Design review of a minibinder against Rhodothermus Hsp20

The target is the small heat shock protein Hsp20 from Rhodothermus, possibly a single domain of it.

Target sequence: MADRIYFPGFTTLQREMNRLFDEFLRGAEATTEAPATWTPRADLSETAEAYLIRMDLPGVAKESLDIQFNEGVLTVSGERPAEYEGDQETVRHVERPHGRFFRSFTLPQTIDPAGIKAEMREGVLTIRIPKLAAHQPRKITVE

Its site combines a hydrophobic helical face, the loop that follows it, and neighbouring strands. A 68-residue minibinder covers this surface with its first and third helices.

Starting binder sequence: QSFSDWVFRMIQRMQVAMVNFIMNGDEEGLEQAFEDMAEEARRSPRRRRFFRRFRRALMRFLRRFLSR

Predicted structure:
């Protein structure tokens, strides 16, 4: 899955770093030394003006979200509580993960960090990461 | 501060330091991040054990990544 032959900079580094953290946390959970965690599914896409991240976070309160950008790394973390209560609710089957989550994305230096915006709607977190104006394509008009 | 909160903060800090080291050669920043998180890890035996294991995994990763 990761491309070991190419080191094109941040994209390959992003995959290797995510893999390191996933493997480490999974190993630590196996030894019961790590907190229960889960990894939300996310898409990364690109327009002429921006990169877009859409992340499925149903049941996550936006007040629990922590979105940070530092030195080319965008980190999203938060918590989804287990919602089952002892008010006579009997849990019969569990497939939905709960607990702390985080995802990280290594972004190119061609983005404008000051313009990063995030919005949560219907359980989907959308993060818009604009490109610097000098790195946006232009249409060349033939006159 | 909960152990879970500390774990995620530590990972975030170390990830930023690693990227900066790999991309820009900032070895001092990486060393400082290790020192800062080690100091915070002294707060409890659970943090110390977790950080030592994480540091070992991270250093193994860096050695393999940089050896090529």
């Amino acid at each position: 899955m990761a491309d070991r032959i190419y080191f094109p900079g941040f994209t390959t580094l992003q995959r290797e770093m995510n893999r390191l953290f996933d493997e480490f946390l999974r190993g630590a959970e196996a030894t019961t030394e790590a907190p229960a965690t889960w990894t939300p599914r996310a898409d990364l896409s690109e327009t002429a003006e921006a990169y877009l991240i859409r992340m499925d976070l149903p049941g996550v309160a936006k007040e629990s979200l922590d979105i940070q950008f530092n030195e080319g790394v965008l980190t999203v973390s938060g918590e989804r509580p287990a919602e089952y209560e002892g008010d006579q609710e009997t849990v019969r089957h569990v497939e939905r993960p709960h607990g702390r989550f985080f995802r990280s994305f290594t972004l190119p230096q061609t983005i404008d960090p000051a313009g990063i915006k995030a919005e949560m709607r219907e359980g989907v977190l959308t993060i818009r990461i604009p490109k610097l104006a000098a790195h946006q394509p232009r249409k060349i008009t033939v006159e | 501060q909960s152990f879970s909160d500390w774990v995620f903060r530590m990972i975030q800090r170390m990830q930023v330091a690693m990227v900066n080291f790999i991309m820009n050669g900032d070895e001092e920043g990486l060393e400082q991040a290790f020192e800062d998180m080690a100091e915070e890890a002294r707060r409890s035996p659970r943090r110390r054990r977790f950080f030592r294991r994480f540091r070992r995994a991270l250093m193994r990763f860096l050695r393999r990544f940089l050896s090529r």

Every structure and binding outcome here is computed, and none is measured. Each mutant is built on the working design, the best so far. Residues spelled out in full belong to the binder, and those with three-letter names belong to the target.

1. Three substitutions alter helix 3: phenylalanine 50 to leucine, alanine 57 to leucine and phenylalanine 65 to tyrosine. The first two sites originally touch Phe24, and the third touches Phe7 and Leu13. The predicted consequence for complex formation is a gain, and all three are carried forward. Leucine 57 adds Leu20, leucine 50 keeps Phe24, and tyrosine 65 moves to Pro8 and Glu16. Fuller coverage of the hydrophobic helix may help, although no substitution is isolated.

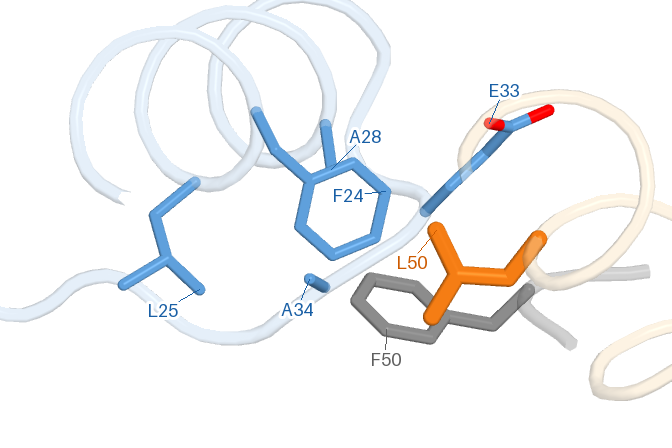
Phenylalanine 50 (gray) to leucine (orange), with target Phe24, Leu25, Ala28, Glu33 and Ala34 in blue. In every panel, a dashed line is a polar contact in that particular model; the text counts only contacts that most of the models share.

2. This mutant changes aspartate 5 to glutamate, arginine 53 to glutamate and phenylalanine 61 to tryptophan. The original charges pair with Arg100 and Glu33 respectively, while the ring meets Glu16, Met17 and Leu20. The modelled interface binds about the same, so the working design stays. Both salt bridges disappear and tryptophan adds Leu13. Either the bridges contribute little or the larger ring compensates.

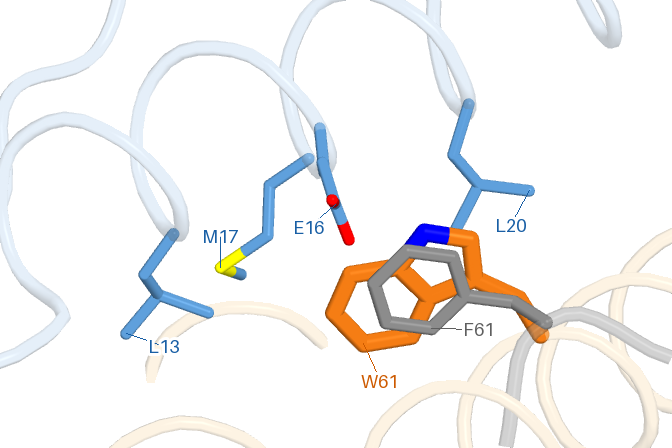
Phenylalanine 61 to tryptophan, beside target Leu13, Glu16, Met17 and Leu20.

3. The sole substitution is glutamine 15 to histidine, in helix 1. Glutamine touches Met17, Phe21 and Val73 and hydrogen-bonds to Ser104. The predicted verdict is a large improvement, and this becomes the working design. Histidine retains those partners, reaches Phe105 and adds a hydrogen bond to Thr106. Its rigid ring, with two polar nitrogens, probably suits a junction where hydrophobic side chains meet polar strand groups.

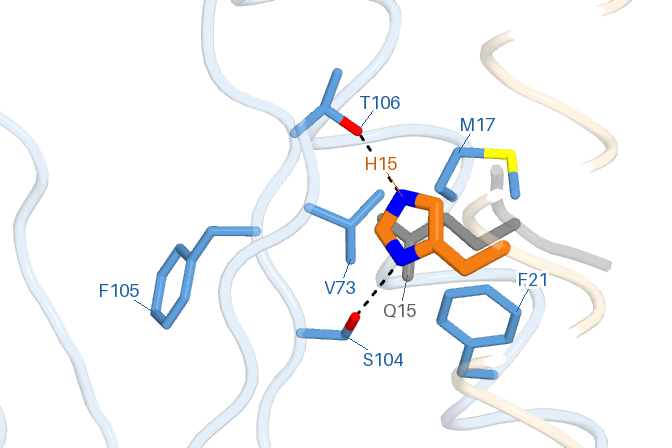
Glutamine 15 to histidine, among target Met17, Phe21, Val73, Ser104, Phe105 and Thr106.

4. Leucine 50 goes to alanine, phenylalanine 61 to arginine and arginine 68 to glutamate. Beforehand, leucine meets Phe24, Ala28 and Glu33, the ring rests by Met17 and Leu20, and arginine pairs with Glu16. The mutant is predicted to bind about equally well and is set aside. Alanine only grazes the target and glutamate 68 disengages, but arginine 61 forms salt bridges with Glu16 and Glu23, which may offset those losses.

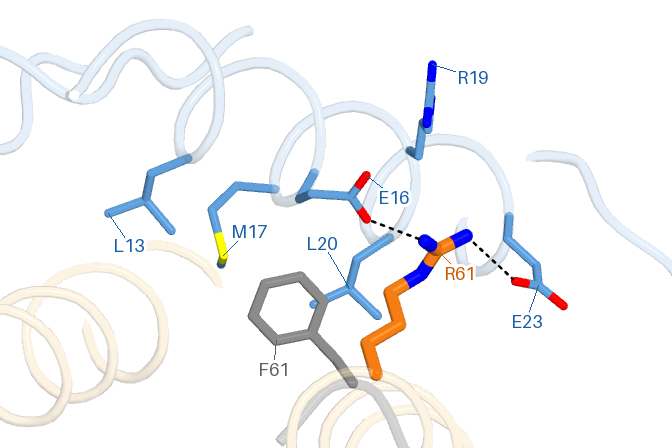
Phenylalanine 61 to arginine, near target Glu16, Arg19, Leu20 and Glu23.

5. Helix 1 takes phenylalanine 3 to leucine and isoleucine 11 to methionine. The ring touches Ala34 and Pro35, while isoleucine sits among Phe21, Phe24, Leu25 and Phe102. Predicted affinity rises, and both substitutions join the working design. Leucine keeps only Ala34, methionine keeps the whole cluster, and valine 7 gains Phe24. Flexible methionine may fit better between the aromatic rings, but either substitution could be responsible.

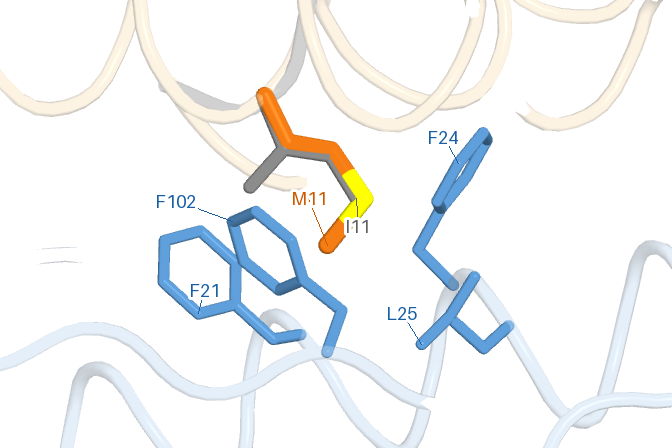
Isoleucine 11 to methionine, among target Phe21, Phe24, Leu25 and Phe102.

6. The substitutions are aspartate 5 to histidine, methionine 11 to tyrosine and leucine 50 to glutamine. The old residues engage Arg100, the aromatic cluster and the patch from Phe24 to Ala34, respectively. The computed result is a large loss, and none is kept. The salt bridge breaks, glutamine makes scant contact, and tyrosine trades Phe24 and Leu25 for hydrogen bonds to Ser104 and the Met17 backbone. These bonds apparently cannot replace the lost contacts.

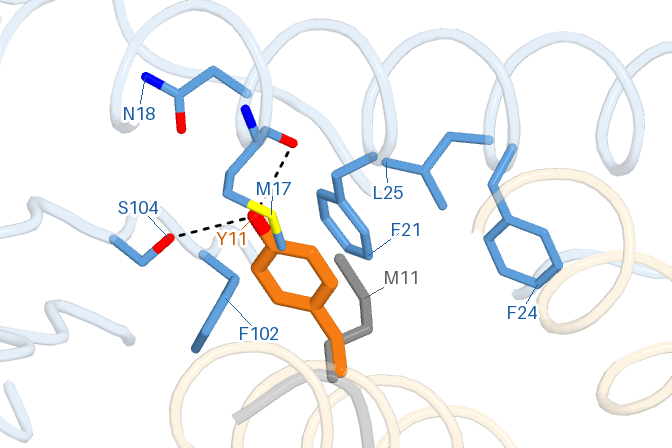
Methionine 11 to tyrosine, with target Met17, Phe21, Phe24, Leu25, Phe102 and Ser104.

7. Here aspartate 5 changes to lysine, methionine 18 to phenylalanine and arginine 46 to glutamate. Their existing partners are Arg100, Met17 and Glu33, in that order. The interface is predicted to bind far worse, leaving the working design unchanged. Phenylalanine adds Leu13, but lysine lies against Arg100 without a salt bridge, and glutamate leaves Glu33. Both charge reversals bring like charges together, so repulsion is a plausible contributor.

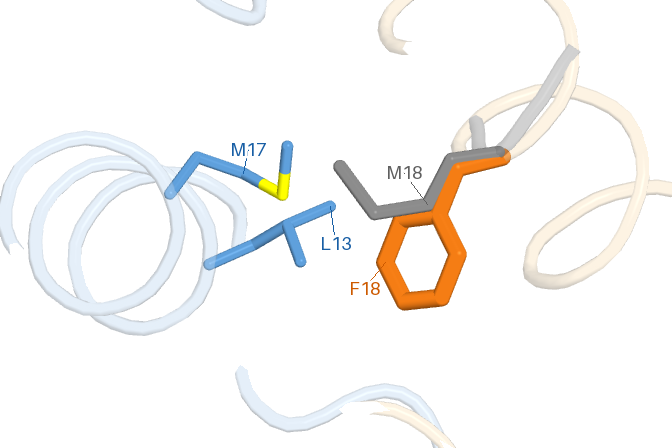
Methionine 18 to phenylalanine, beside target Leu13 and Met17.

8. Phenylalanine 54 to methionine is paired with arginine 68 to glutamine. The ring contacts Leu20, Phe21 and Phe24, whereas the terminal arginine now has no stable partner. The predicted verdict is essentially no change, and the working design stands. Methionine reaches the same residues and glutamine remains free, suggesting that position 54 can use a long hydrophobic chain in place of a ring.

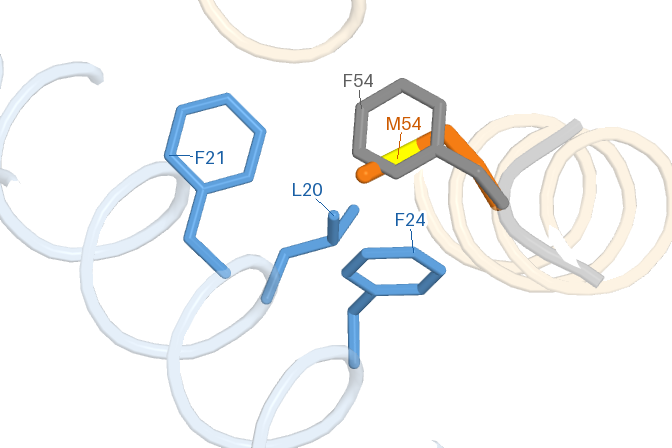
Phenylalanine 54 to methionine, against target Leu20, Phe21 and Phe24.

9. This mutant combines methionine 11 to tyrosine with asparagine 24 to leucine. Methionine occupies the aromatic cluster, and asparagine has no lasting target contact. It is predicted to be much the weaker binder and is dropped. Leucine merely brushes Gln109, while tyrosine again bonds to Ser104 and gives up Phe24 and Leu25. The recurrence suggests that tyrosine fits poorly here, although it is never tested alone.

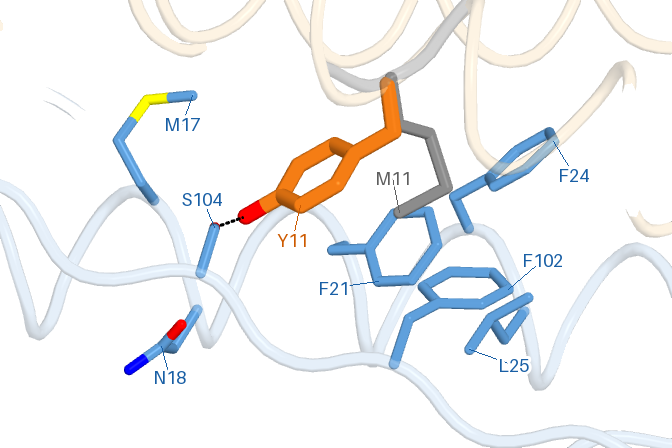
Methionine 11 to tyrosine, near target Phe21, Phe24, Leu25, Phe102 and Ser104.

10. Leucine 57 to phenylalanine alters a single side chain lying against Glu23 and Phe24. Predicted affinity falls, so leucine stays. The ring keeps both partners and adds Leu20, while valine 7 loses Phe24. The contacts do not clearly explain the decline, though the extra bulk may disturb neighbours around Phe24.

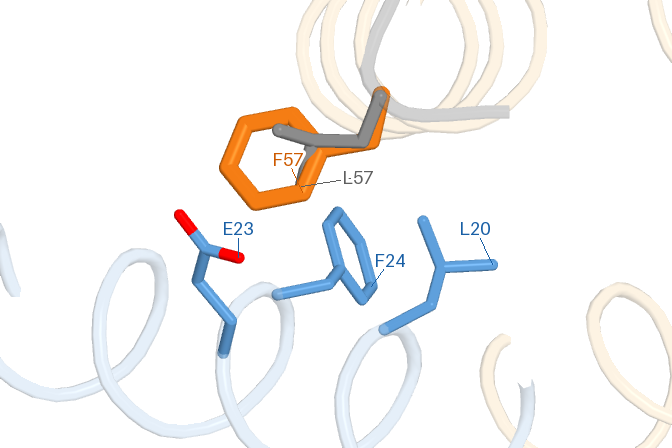
Leucine 57 to phenylalanine, beside target Leu20, Glu23 and Phe24.

11. Histidine 15 changes to threonine and leucine 50 to glutamate. Histidine spans the junction of helix and strands, and leucine touches Phe24, Ala28, Glu33 and Ala34. The modelled consequence is a large loss, and neither is adopted. Threonine reaches only Phe21, forfeiting the bonds to Ser104 and Thr106, while glutamate just skims Phe24. Threonine is probably too short, and an acid seems ill suited to a largely nonpolar patch beside Glu33.

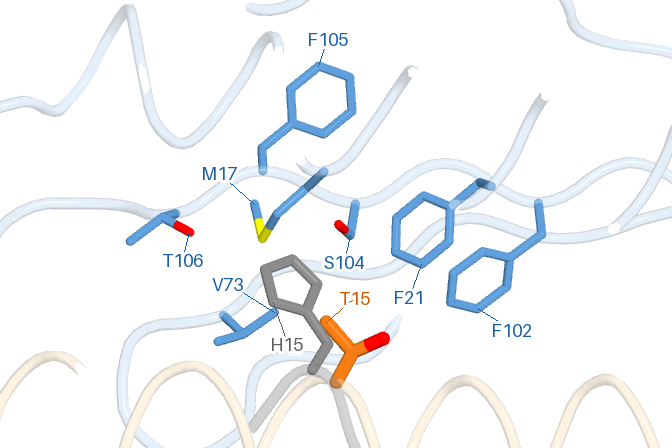
Histidine 15 to threonine, with target Met17, Phe21, Val73, Ser104 and Thr106.

12. The substitutions are phenylalanine 8 to leucine, leucine 50 to lysine and phenylalanine 54 to tryptophan. Phenylalanine 8 spreads over Thr37, Ser77, Arg100, Phe101 and Phe102, and the other two flank Phe24. The interface is expected to bind far worse, so the working design holds. Leucine 8 retains only Arg100 and Phe102, lysine touches Phe24 and Pro35, and tryptophan gains no partner. Reduced coverage at positions 8 and 50 may be the cause.

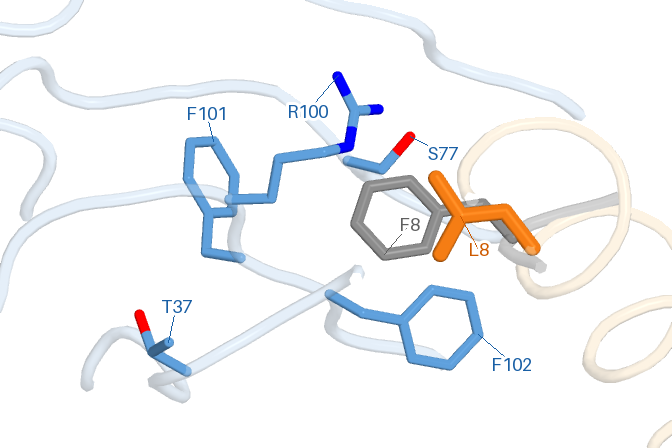
Phenylalanine 8 to leucine, among target Thr37, Ser77, Arg100, Phe101 and Phe102.

13. Asparagine 20 to phenylalanine accompanies leucine 50 to isoleucine. Asparagine hydrogen-bonds to Glu71, and leucine sits where the target helix meets its loop. The predicted verdict is severe impairment, and both are discarded. Phenylalanine rests against Asn70, Glu71 and Val73 without the hydrogen bond, and isoleucine loses Ala28 and Ala34. Either loss could matter.

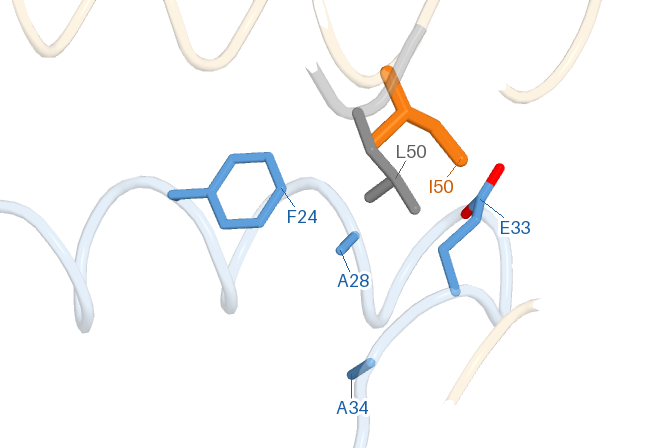
Leucine 50 to isoleucine, beside target Phe24, Ala28, Glu33 and Ala34.

14. Helix 3 takes arginine 46 to proline, leucine 58 to histidine and phenylalanine 61 to leucine. Arginine touches Glu33, leucine touches Leu20, and the ring covers Leu13, Glu16, Met17 and Leu20. Against the working design, this is a far weaker predicted binder and is not retained. Leucine 61 loses Leu13 and Met17, histidine puts polarity against Leu20, and proline hardly reaches Glu33. Poorer hydrophobic coverage and helix strain from proline are both possible causes.

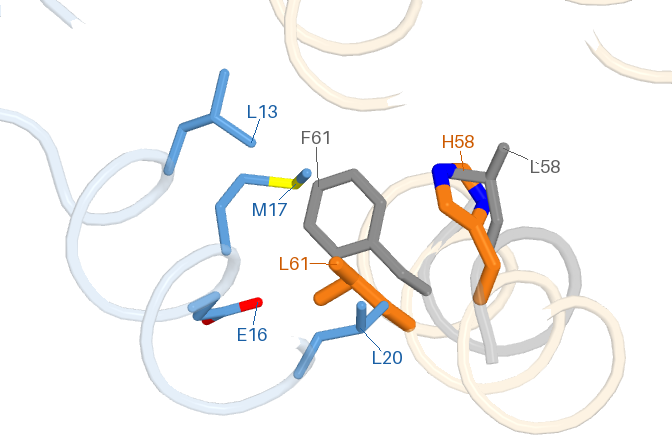
Phenylalanine 61 to leucine and leucine 58 to histidine, with target Leu13, Glu16, Met17 and Leu20.

15. Valine 19 goes to leucine, arginine 49 to isoleucine and phenylalanine 54 to isoleucine. Valine meets Thr106, arginine pairs with Glu33, and the ring covers Leu20, Phe21 and Phe24. Predicted affinity drops sharply, and the working design remains. The binder shifts on the target, leucine 19 meets Ser104, the salt bridge vanishes and isoleucine 54 keeps only Phe21. Isoleucine may lack the reach of methionine at 54, but the shift obscures individual effects.

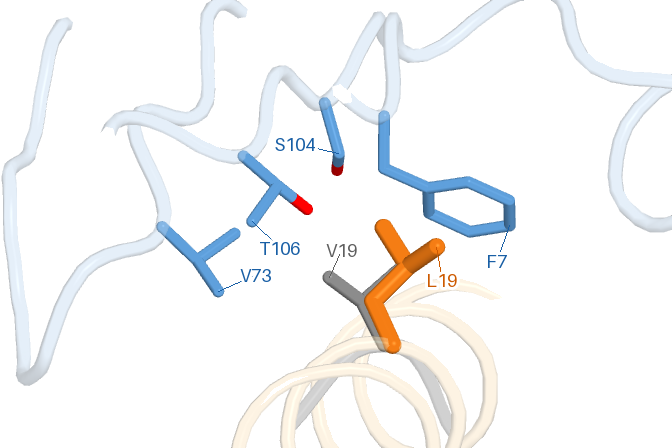
Valine 19 to leucine, with the old binder overlaid on the new pose, near target Phe7, Val73, Ser104 and Thr106.

16. Leucine 50 to isoleucine now appears alone, at the position touching Phe24, Ala28, Glu33 and Ala34. The computed consequence is a large loss, so leucine is retained. Isoleucine gives up only Ala28, and hydrogen bonds form elsewhere, so contacts scarcely explain the size of the effect. Branching next to the backbone may fit this helix poorly, which would agree with the tolerance of alanine in mutant 4.

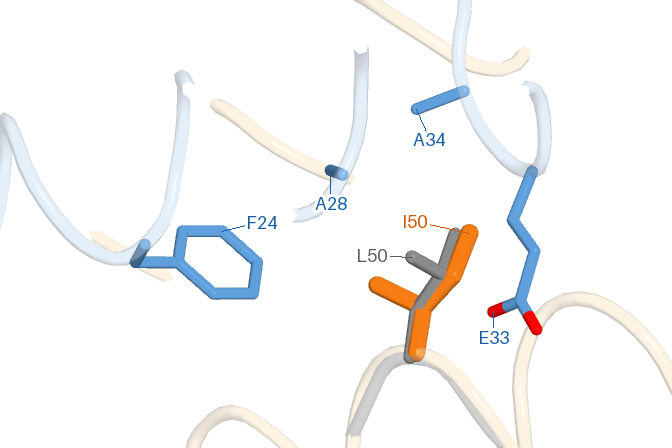
Leucine 50 to isoleucine, among target Phe24, Ala28, Glu33 and Ala34.

17. This mutant changes glutamine 12 to asparagine, histidine 15 to methionine and arginine 46 to lysine. Glutamine hydrogen-bonds to Gln68 and Thr75, histidine bonds to Ser104 and Thr106, and arginine touches Glu33. The modelled interface binds far worse, and nothing is carried forward. Asparagine keeps Thr75 but loses Gln68, methionine touches only Met17 and Phe21, and lysine disengages. The loss of hydrogen bonds to the strands is a likely reason.

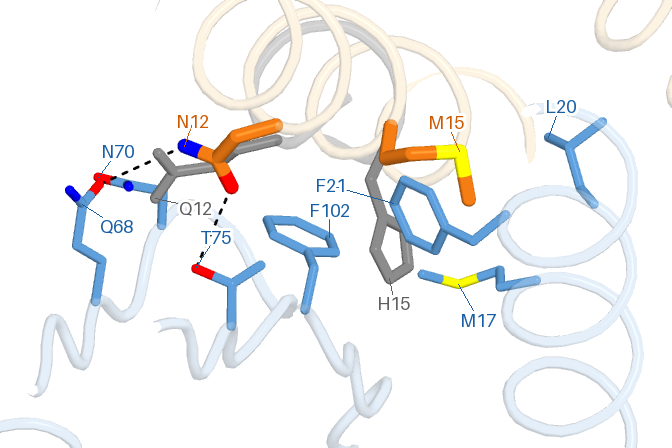
Histidine 15 to methionine and glutamine 12 to asparagine, with target Met17, Phe21, Gln68, Thr75 and Phe102.

The best design overall is mutant 5, which carries leucine 3, methionine 11, histidine 15, leucine 50, leucine 57 and tyrosine 65. Its interface is modelled with confidence, and it is predicted to bind far better than the starting design.

Final binder sequence: QSLSDWVFRMMQRMHVAMVNFIMNGDEEGLEQAFEDMAEEARRSPRRRRLFRRFRRLLMRFLRRYLSR

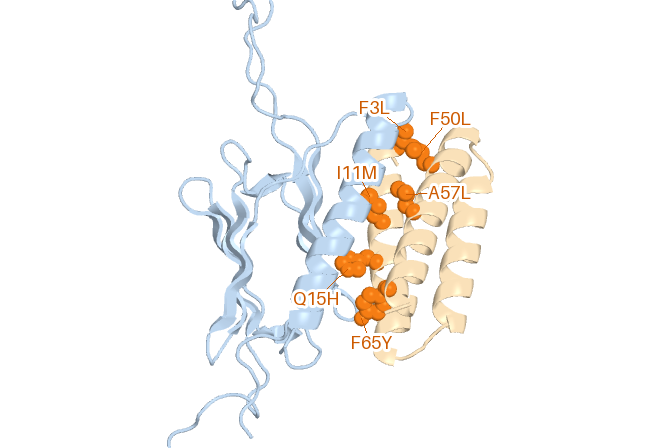
The final complex, with the target pale blue, the binder pale orange and side chains that differ from the start as orange spheres.

On binder helix 1, the predictions most clearly favour histidine 15, which touches the target helix while hydrogen-bonding to Ser104 and Thr106. Evidence from combined substitutions also supports a broad aromatic side chain at 8, flexible methionine at 11 and a polar residue at 12 long enough to reach Gln68.

On helix 3, they favour hydrophobic coverage around Phe24, with leucine at 50 and 57 and phenylalanine or methionine at 54. Position 61 appears to accept either an aromatic ring or an arginine that reaches Glu16 and Glu23.

The clearest things to avoid are isoleucine 50 and phenylalanine 57, each of which lowers predicted affinity by itself. Tyrosine 11, loss of the hydrogen bonds at 15, and charge reversals at 5 and 46 are also suspect, though seen only in combination.